# Designing a minibinder for a Bradyrhizobium LuxR-type protein

The target is an HTH luxR-type domain-containing protein from Bradyrhizobium.

Target sequence: MSPIPTLRTDVQETQCLEWCKAGKTNWEIGEILSISEKTVEFHLGNAMRKLGAGNRISAVIAGIKCGLIGL

Starting binder sequence: SEERLRAFFRRARASDAEFRFASRIVARRIRNRRFREGEQIIMTFGDSSVSIAFAVDGDNVIFRLLDSDDNVIETLTMPKEEFLRIVEQ

This is the structural model for those sequences.
């Protein structure tokens, strides 16, 4: 049985993922967080990689399951 | 105490918005019993060399300030009820 690793997350990456759950575009997220659209894409890519997700919806679901994202 | 908790986040170079967001992660883990107690979550803050780990343990939440090698610099233990009071009013 595999041990569950200590979960490691960047808070701004997780903020981006939360707004993605709310249906915001990268541009909208950038406006909300006062960062560039390019930086949002970078954060979401990192979040997907860390969560083992192939797309945004899967990343949001994974984030909810581990308690980083609210329902 | 609230002062010590905020000092932890300042040492991690968290903005006020990051503090509030991170606090919601902690509150969610406190309130939702499906998450295993004792499991640690490490929260990083951009390129800050200091991170904050937390775990829920019984009636307490335990925060650890970590250096860039994940060595524990300082530990703050706080009752769940005190933490929730800080972040919810």
């Amino acid at each position: 049985m595999s041990p569950i690793p200590t979960l490691r997350t960047d808070v701004q990456e997780t903020q981006c993922l939360e707004w993605c759950k709310a249906g915001k575009t990268n541009w909208e997220i950038g406006e909300i967080l006062s960062i560039s659209e390019k930086t949002v894409e970078f954060h979401l890519g990192n979040a997907m990689r860390k969560l083992g997700a192939g797309n945004r919806i899967s990343a949001v679901i994974a984030g909810i399951k581990c308690g980083l994202i609210g329902l | 105490s609230e002062e010590r908790l905020r000092a932890f986040f300042r040492r991690a170079r968290a903005s006020d918005a990051e503090f509030r967001f991170a606090s919601r992660i902690v509150a969610r883990r406190i309130r939702n019993r499906r998450f295993r107690e004792g499991e640690q979550i490490i929260m990083t803050f951009g390129d800050s060399s200091v991170s904050i780990a937390f775990a829920v343990d019984g009636d307490n939440v335990i925060f650890r300030l970590l250096d860039s090698d994940d060595n524990v610099i300082e530990t703050l233990t706080m009752p769940k009820e005190e933490f929730l009071r800080i972040v919810e009013q």

The structures and binding effects described here, however plausible, are computed rather than measured.

## Helix 2 and strand 1

The first trial makes F21V/T44S in the starting binder, our initial template. F21, on helix 2, rests against the target's V11, T14, Q15 and E18. T44, on strand 1, pairs its backbone with target T9 and V11 and hydrogen-bonds to D10. The predicted verdict is a loss, so the template stays. Serine keeps the strand's bonds, while valine no longer reaches target T14 or E18, which may explain the drop.

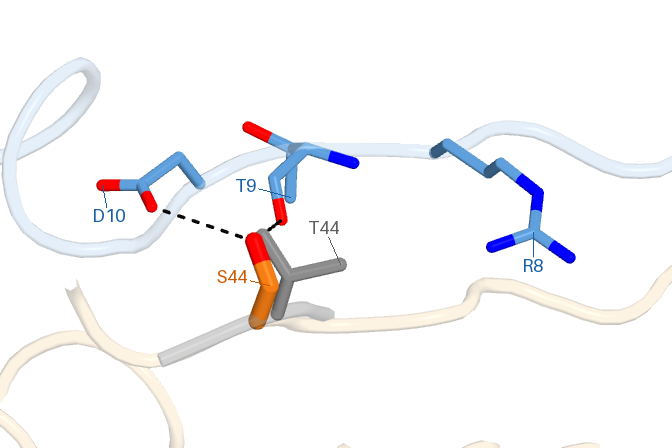
T44S beside target R8, T9 and D10, with the old side chain gray, the new one orange and target residues blue. Only one of the repeated predictions is pictured each time, with dashes for its possible hydrogen bonds; the description keeps to bonds found in a majority of the models.

Next comes R28F/D70Q. On helix 2, R28 hydrogen-bonds to the backbone of target G67 and L68, while the binder's loop residue D70 forms a salt bridge with target R8. If the binder takes on both changes, its predicted engagement is severely impaired. No reliable bound structure emerges, though phenylalanine's side chain clearly cannot supply arginine's hydrogen bonds.

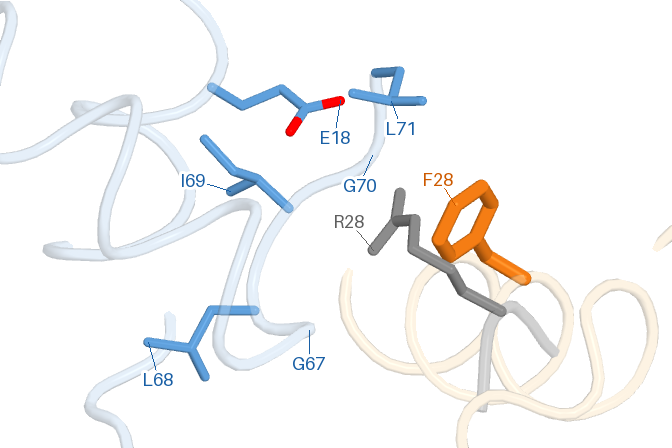
R28F with target E18 and the stretch from G67 to L71.

I42T/T44Q alters two strand positions. I42 lies against target T6 and R8 and pairs with the backbone of L7 and T9, and the binder's T44 bonds to target D10. The pair is predicted to compromise affinity. Backbone pairing survives, but position 42 loses target T6, and target D10 loses its bonds to binder positions 44 and 46. Side chains seem to matter even where the backbones stay paired.

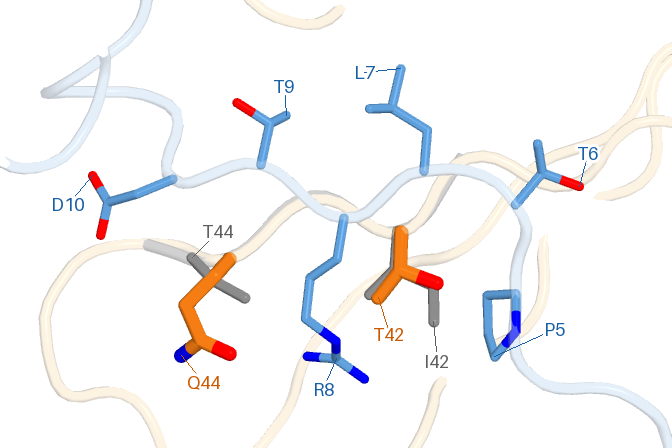
I42T/T44Q along target residues P5 to D10.

I42E/T44W revisits those positions, replacing the isoleucine beside target T6 and R8 and the threonine beside D10. This probably impairs binding badly, according to the modelling. The binder cannot be placed with confidence, so it is only a guess that the added charge or bulk disrupts strand pairing.

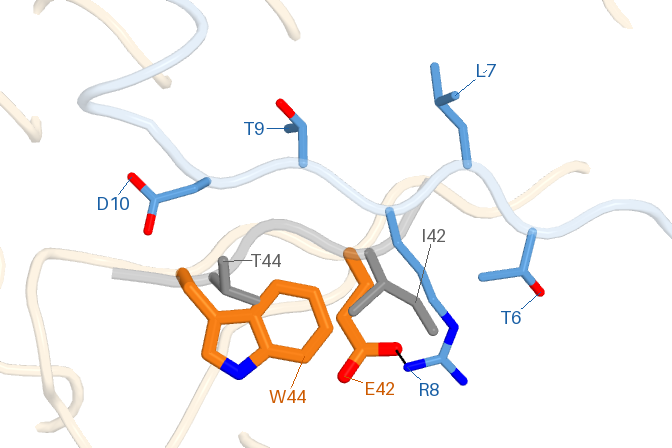
I42E/T44W alongside target residues T6 to D10.

In E39D/T44S, a loop glutamate that grazes target I4 is shortened, and the threonine beside target D10 loses its methyl group. Predicted affinity is far lower than the template's. Both positions keep their contacts, yet binder R28 loses target G67 and binder F35 loses target C66. The binder may sit differently, but the local contacts do not say why.

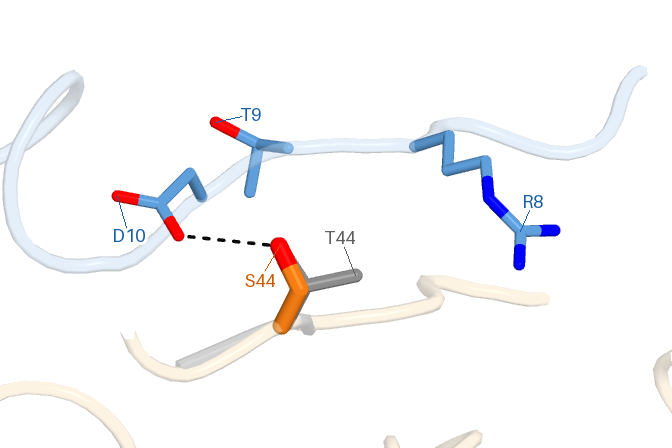
T44S next to target R8, T9 and D10.

## Strand 1 and its surroundings

M43I/S49P changes a strand methionine that brushes target T9 and V11, and a loop serine with no lasting target contact. The expected effect on affinity is beneficial, and this design becomes the template. Local contacts are unchanged, but binder R28 gains a salt bridge with target E18, and binder R29 settles against target G67. Isoleucine favors strands and proline stiffens loops, so either might steady the binder's shape.

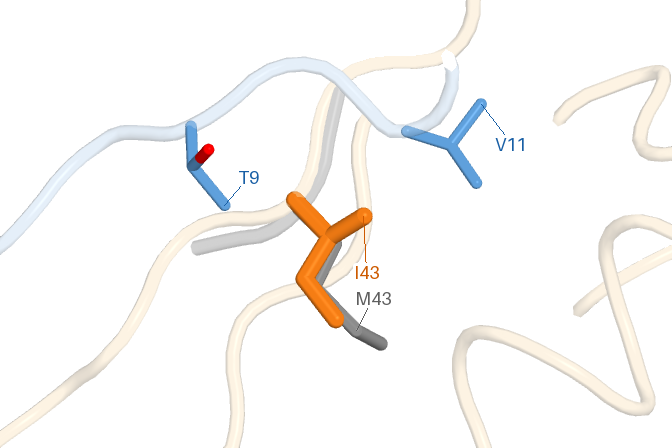
M43I near target T9 and V11.

The new template receives I25V/N32R/T44S. On helix 2, I25 leans on target L68 and N32 has no regular partner, while T44 bonds to target T9, D10 and V11. The computed verdict is a heavy loss. Serine retains those bonds, but V25 and R32 only skim the target. Binder R28 and F35 again lose target G67 and C66, respectively. Looser packing at position 25 is one plausible contributor.

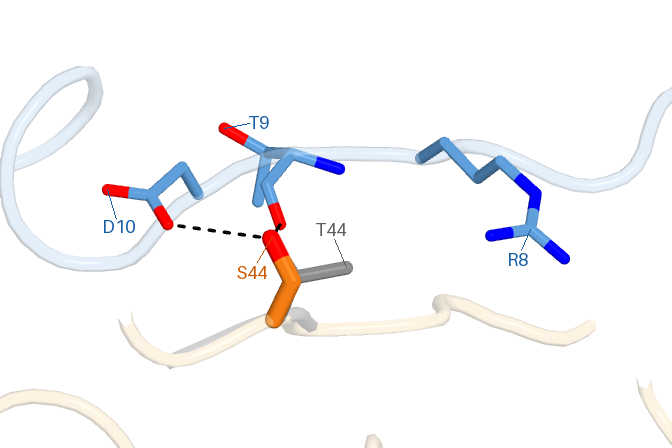
T44S and the target's R8, T9 and D10.

R28F/I42T replaces the arginine linking target E18 with the G67–G70 loop, and the isoleucine covering target T6 and R8. With these changes, engagement is expected to be greatly impaired. F28 touches only target G70, T42 loses target T6, and binder F21, I25 and F35 also give up packing contacts. Losing the arginine's polar bonds may loosen the helix, although the strand change could share the blame.

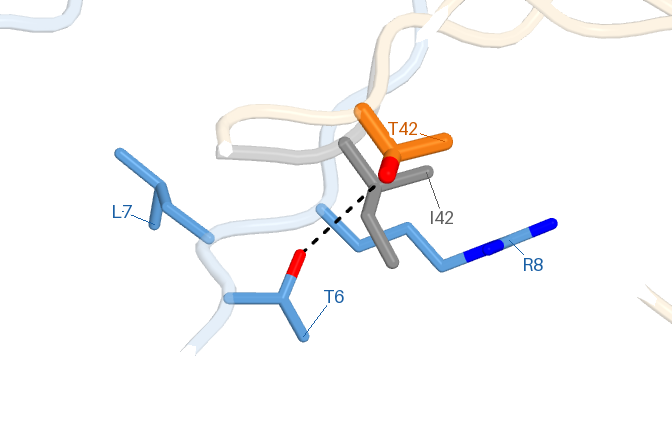
I42T beside target T6, L7 and R8.

I42A/I43Y trims the side chain lying on target T6 and R8 and enlarges its neighbor, which lightly contacts target T9 and V11. These mutations are predicted to compromise affinity severely. There is no trustworthy bound arrangement to inspect, leaving lost packing and crowding by tyrosine as possibilities.

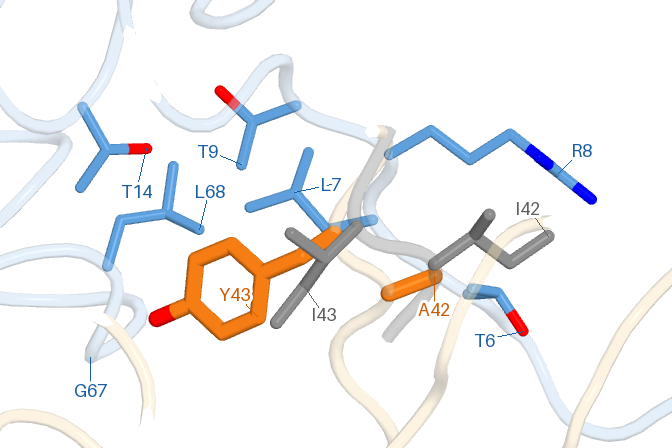
I42A/I43Y with target T6 to T9, T14, G67 and L68.

## Helix 2 and the loop that follows

E18R/R34H/I43A spans three parts of the binder. Its helix residue E18 touches target V11, its loop residue R34 bonds to the backbone of target I64 and K65, and its I43 sits near target T9 and V11. The combination probably does great harm to binding, the prediction suggests. With no dependable model of the complex, contacts cannot identify the cause.

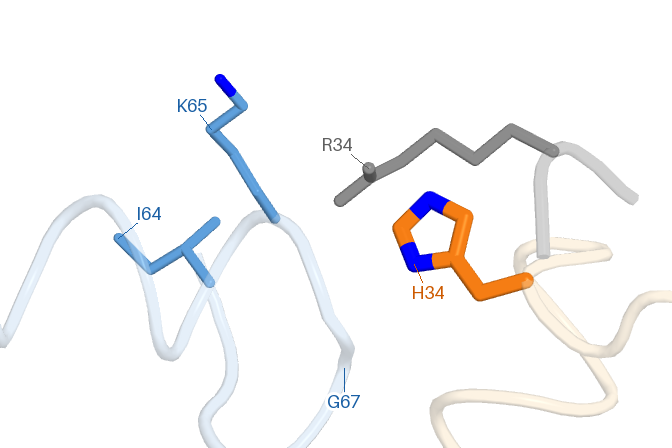
R34H near target I64, K65 and G67, with the variant overlaid on the template's pose.

In I25T/R29Y/D70S, the outgoing isoleucine rests on target L68, the helix arginine bonds to target C66's backbone, and the aspartate pairs with target R8. This variant's computed affinity falls far below the template's. Its placement is uncertain, perhaps because three separate attachments are altered at once.

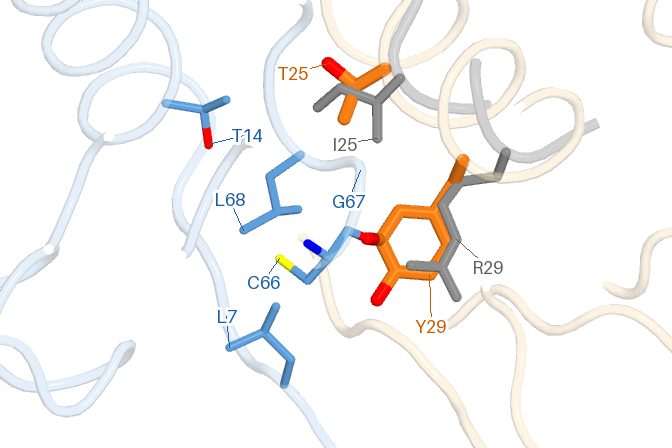
I25T/R29Y among target L7, T14, C66, G67 and L68.

N32R/R34L/T44S follows. N32 makes no consistent contact, R34 holds the backbone of target I64 and K65, and T44 bonds along target T9 to V11. The predicted effect on affinity is beneficial, and all three changes enter the template.

R32 now bonds to target I64's backbone, while L34 nestles against target C66. S44 keeps the strand pairing, binder I25 gains target T14, and binder F35 releases target C66 and G67. Arginine seems to take over a backbone bond as leucine supplies nonpolar packing. Since N32R/T44S fares badly alongside I25V, its value appears to depend on the accompanying change.

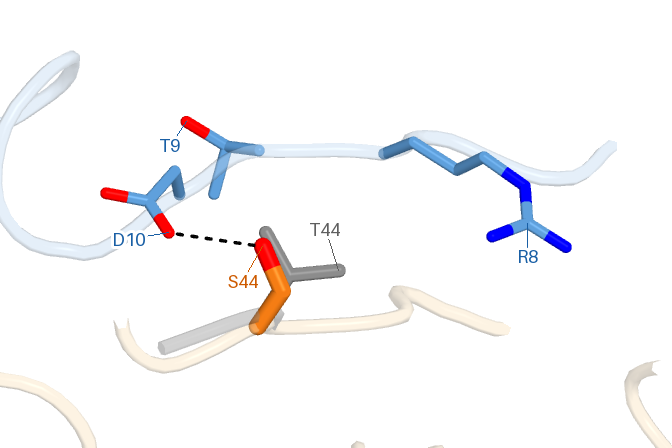
T44S facing target R8, T9 and D10.

I25V/V50N shortens the isoleucine now touching target T14 and L68, and replaces a loop valine with no stable target contact. The modelled verdict is a loss. V25 keeps target L68 but misses T14, suggesting that valine is too short here. An effect of N50 on the binder's fold cannot be excluded.

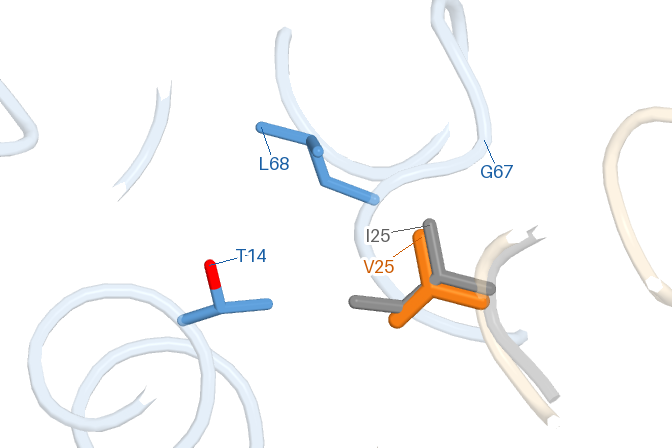
I25V with target T14, G67 and L68.

F21M/F63I replaces two rings. F21 currently lies against target T14, Q15 and E18, whereas F63, on strand 3, has no persistent target contact. If the binder adopts both, its engagement is predicted to be enhanced, so they are carried forward. M21 covers target V11, T14 and Q15, while target E18 loses both this position and its salt bridge with binder R28. Flexible methionine may fit the target helix better, though I63 could help from within the binder.

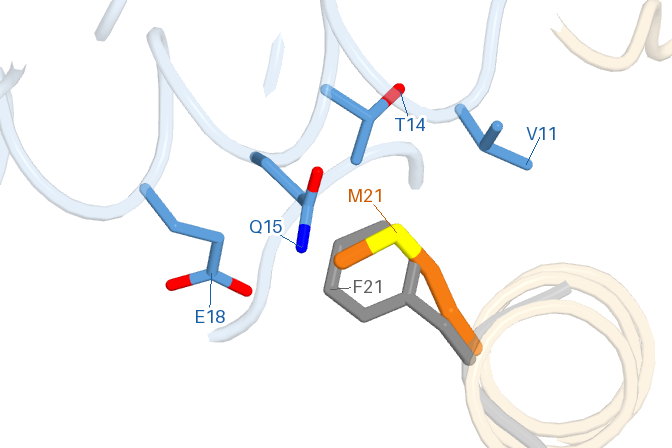
F21M against target V11, T14, Q15 and E18.

## Around the target's strand and terminal loop

I25Y/I41V alters the helix residue touching target T14 and L68 and a strand residue touching target L7. The mutations sharply compromise predicted affinity. V41 retains its contact, but Y25 trades target T14 for T9 and G67, and binder R29 no longer rests on target G67. The large ring may be displacing its neighbors.

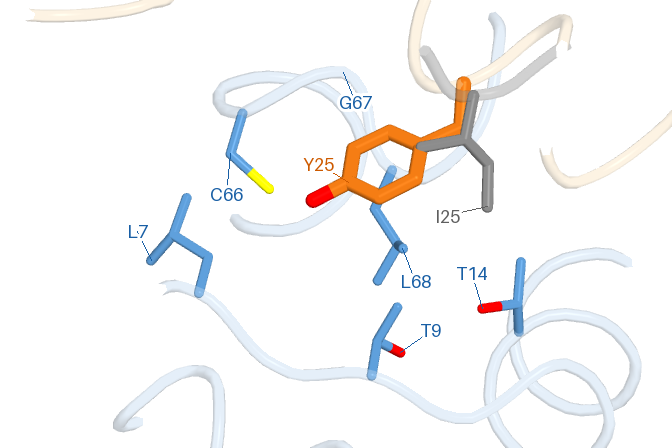
I25Y amid target L7, T9, T14 and C66 to L68.

I42A/I43L/D70T replaces side chains that meet target T6 and R8, target T9, and target R8, respectively. In the prediction, this probably impairs binding. A42 keeps only its backbone pairing, L43 makes glancing contacts, and the salt bridge disappears. Thinner coverage of the target strand is a likely reason, despite a new contact between binder Q40 and target I4.

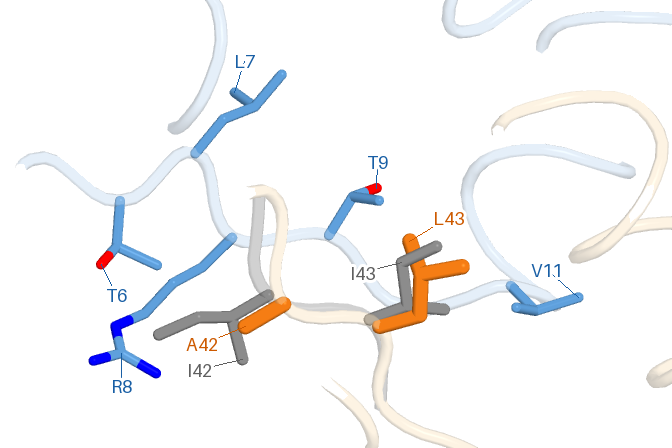
I42A/I43L along target T6 to T9 and V11.

R28M/I42L/I43T swaps the arginine bonded to target G67 and L68, and the isoleucines lying along target T6, R8 and T9. Against the template, expected affinity is much lower. M28 still lies across target G67 to G70 but makes no hydrogen bonds there, hinting that packing alone is insufficient. However, L42 also loses target T6, T43 only grazes the strand, and binder L34 leaves target C66.

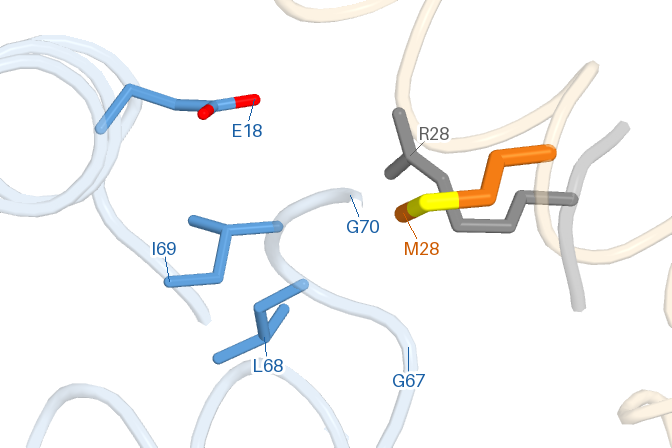
R28M beside target E18 and G67 to G70.

G38K/D70G changes two loop residues: a glycine that skims target I4 and P5, and the aspartate paired with target R8. Essentially no effect on affinity is expected, and the template is kept. K38 remains at the fringe, and the salt bridge is gone. That bridge may be dispensable, unless the lysine compensates in a way the contacts do not show.

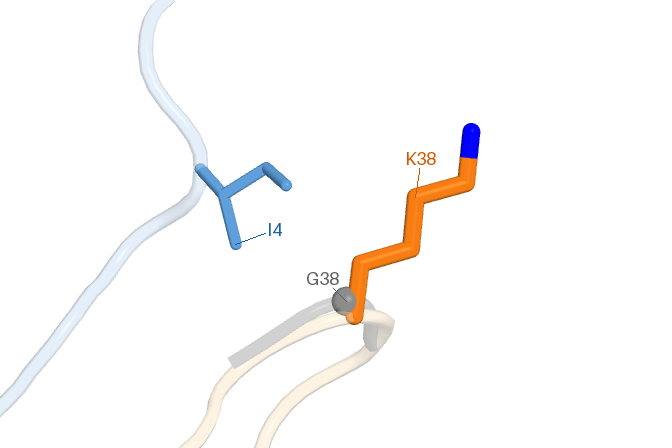
G38K near target I4.

In I25M/F45M, the old isoleucine contacts target T14 and L68, while the loop phenylalanine rests on target V11 and bonds through its backbone to target D10. The predicted verdict is a large loss. M25 keeps both partners and adds target T9, while M45 keeps target V11 but loses the D10 bond. That missing bond, or the cost of ordering two flexible side chains, may outweigh the extra contact.

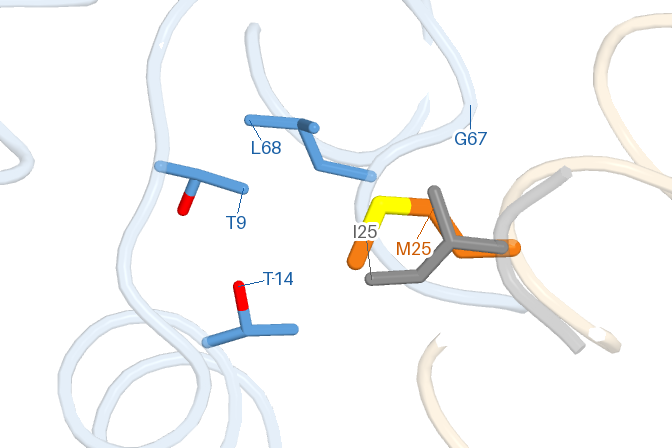
I25M with target T9, T14, G67 and L68.

## The whole interface

The best design carries F21M/N32R/R34L/M43I/T44S/S49P/F63I. It is predicted to bind far better than the start, and its interface is modelled with confidence.

Final binder sequence: SEERLRAFFRRARASDAEFRMASRIVARRIRRRLFREGEQIIISFGDSPVSIAFAVDGDNVIIRLLDSDDNVIETLTMPKEEFLRIVEQ

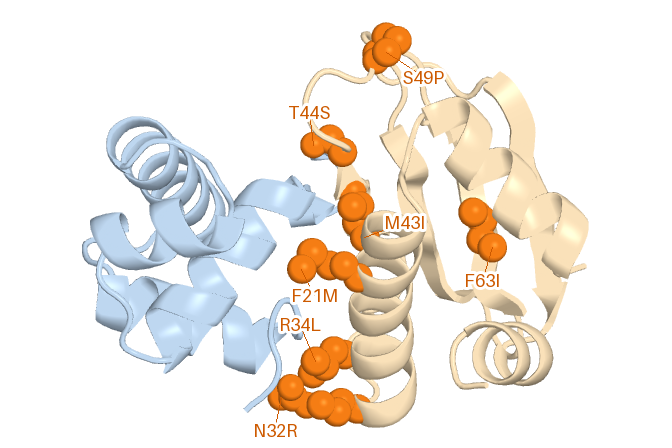
The final complex, with the target pale blue, the binder pale orange and side chains that differ from the start as orange spheres.

Every trial combines changes, so preferences at single positions are inferences. The predictions favor a binder strand whose positions 40, 42 and 44 pair with the target backbone from P5 to V11. They prefer isoleucine at 42 and 43, and a small hydroxyl side chain at 44, where it and the binder's following loop can hydrogen-bond to target D10. Designs with glutamine or tryptophan at 44, or any tested replacement at 42, fare worse.

On the binder's helix, the predictions favor methionine or phenylalanine at 21 against the target helix, and isoleucine at 25 against target T14 and L68. Smaller, polar, longer and aromatic residues at 25 all appear only in losing designs. Arginines at 28, 29 and 32 suit the exposed target backbone from I64 to L68, with leucine at binder position 34 covering target C66.

The salt bridge from binder D70 looks negotiable. What the predictions most consistently discourage is giving up the hydrogen bonds of R28, disturbing the fit of I25, or crowding or thinning the paired strand.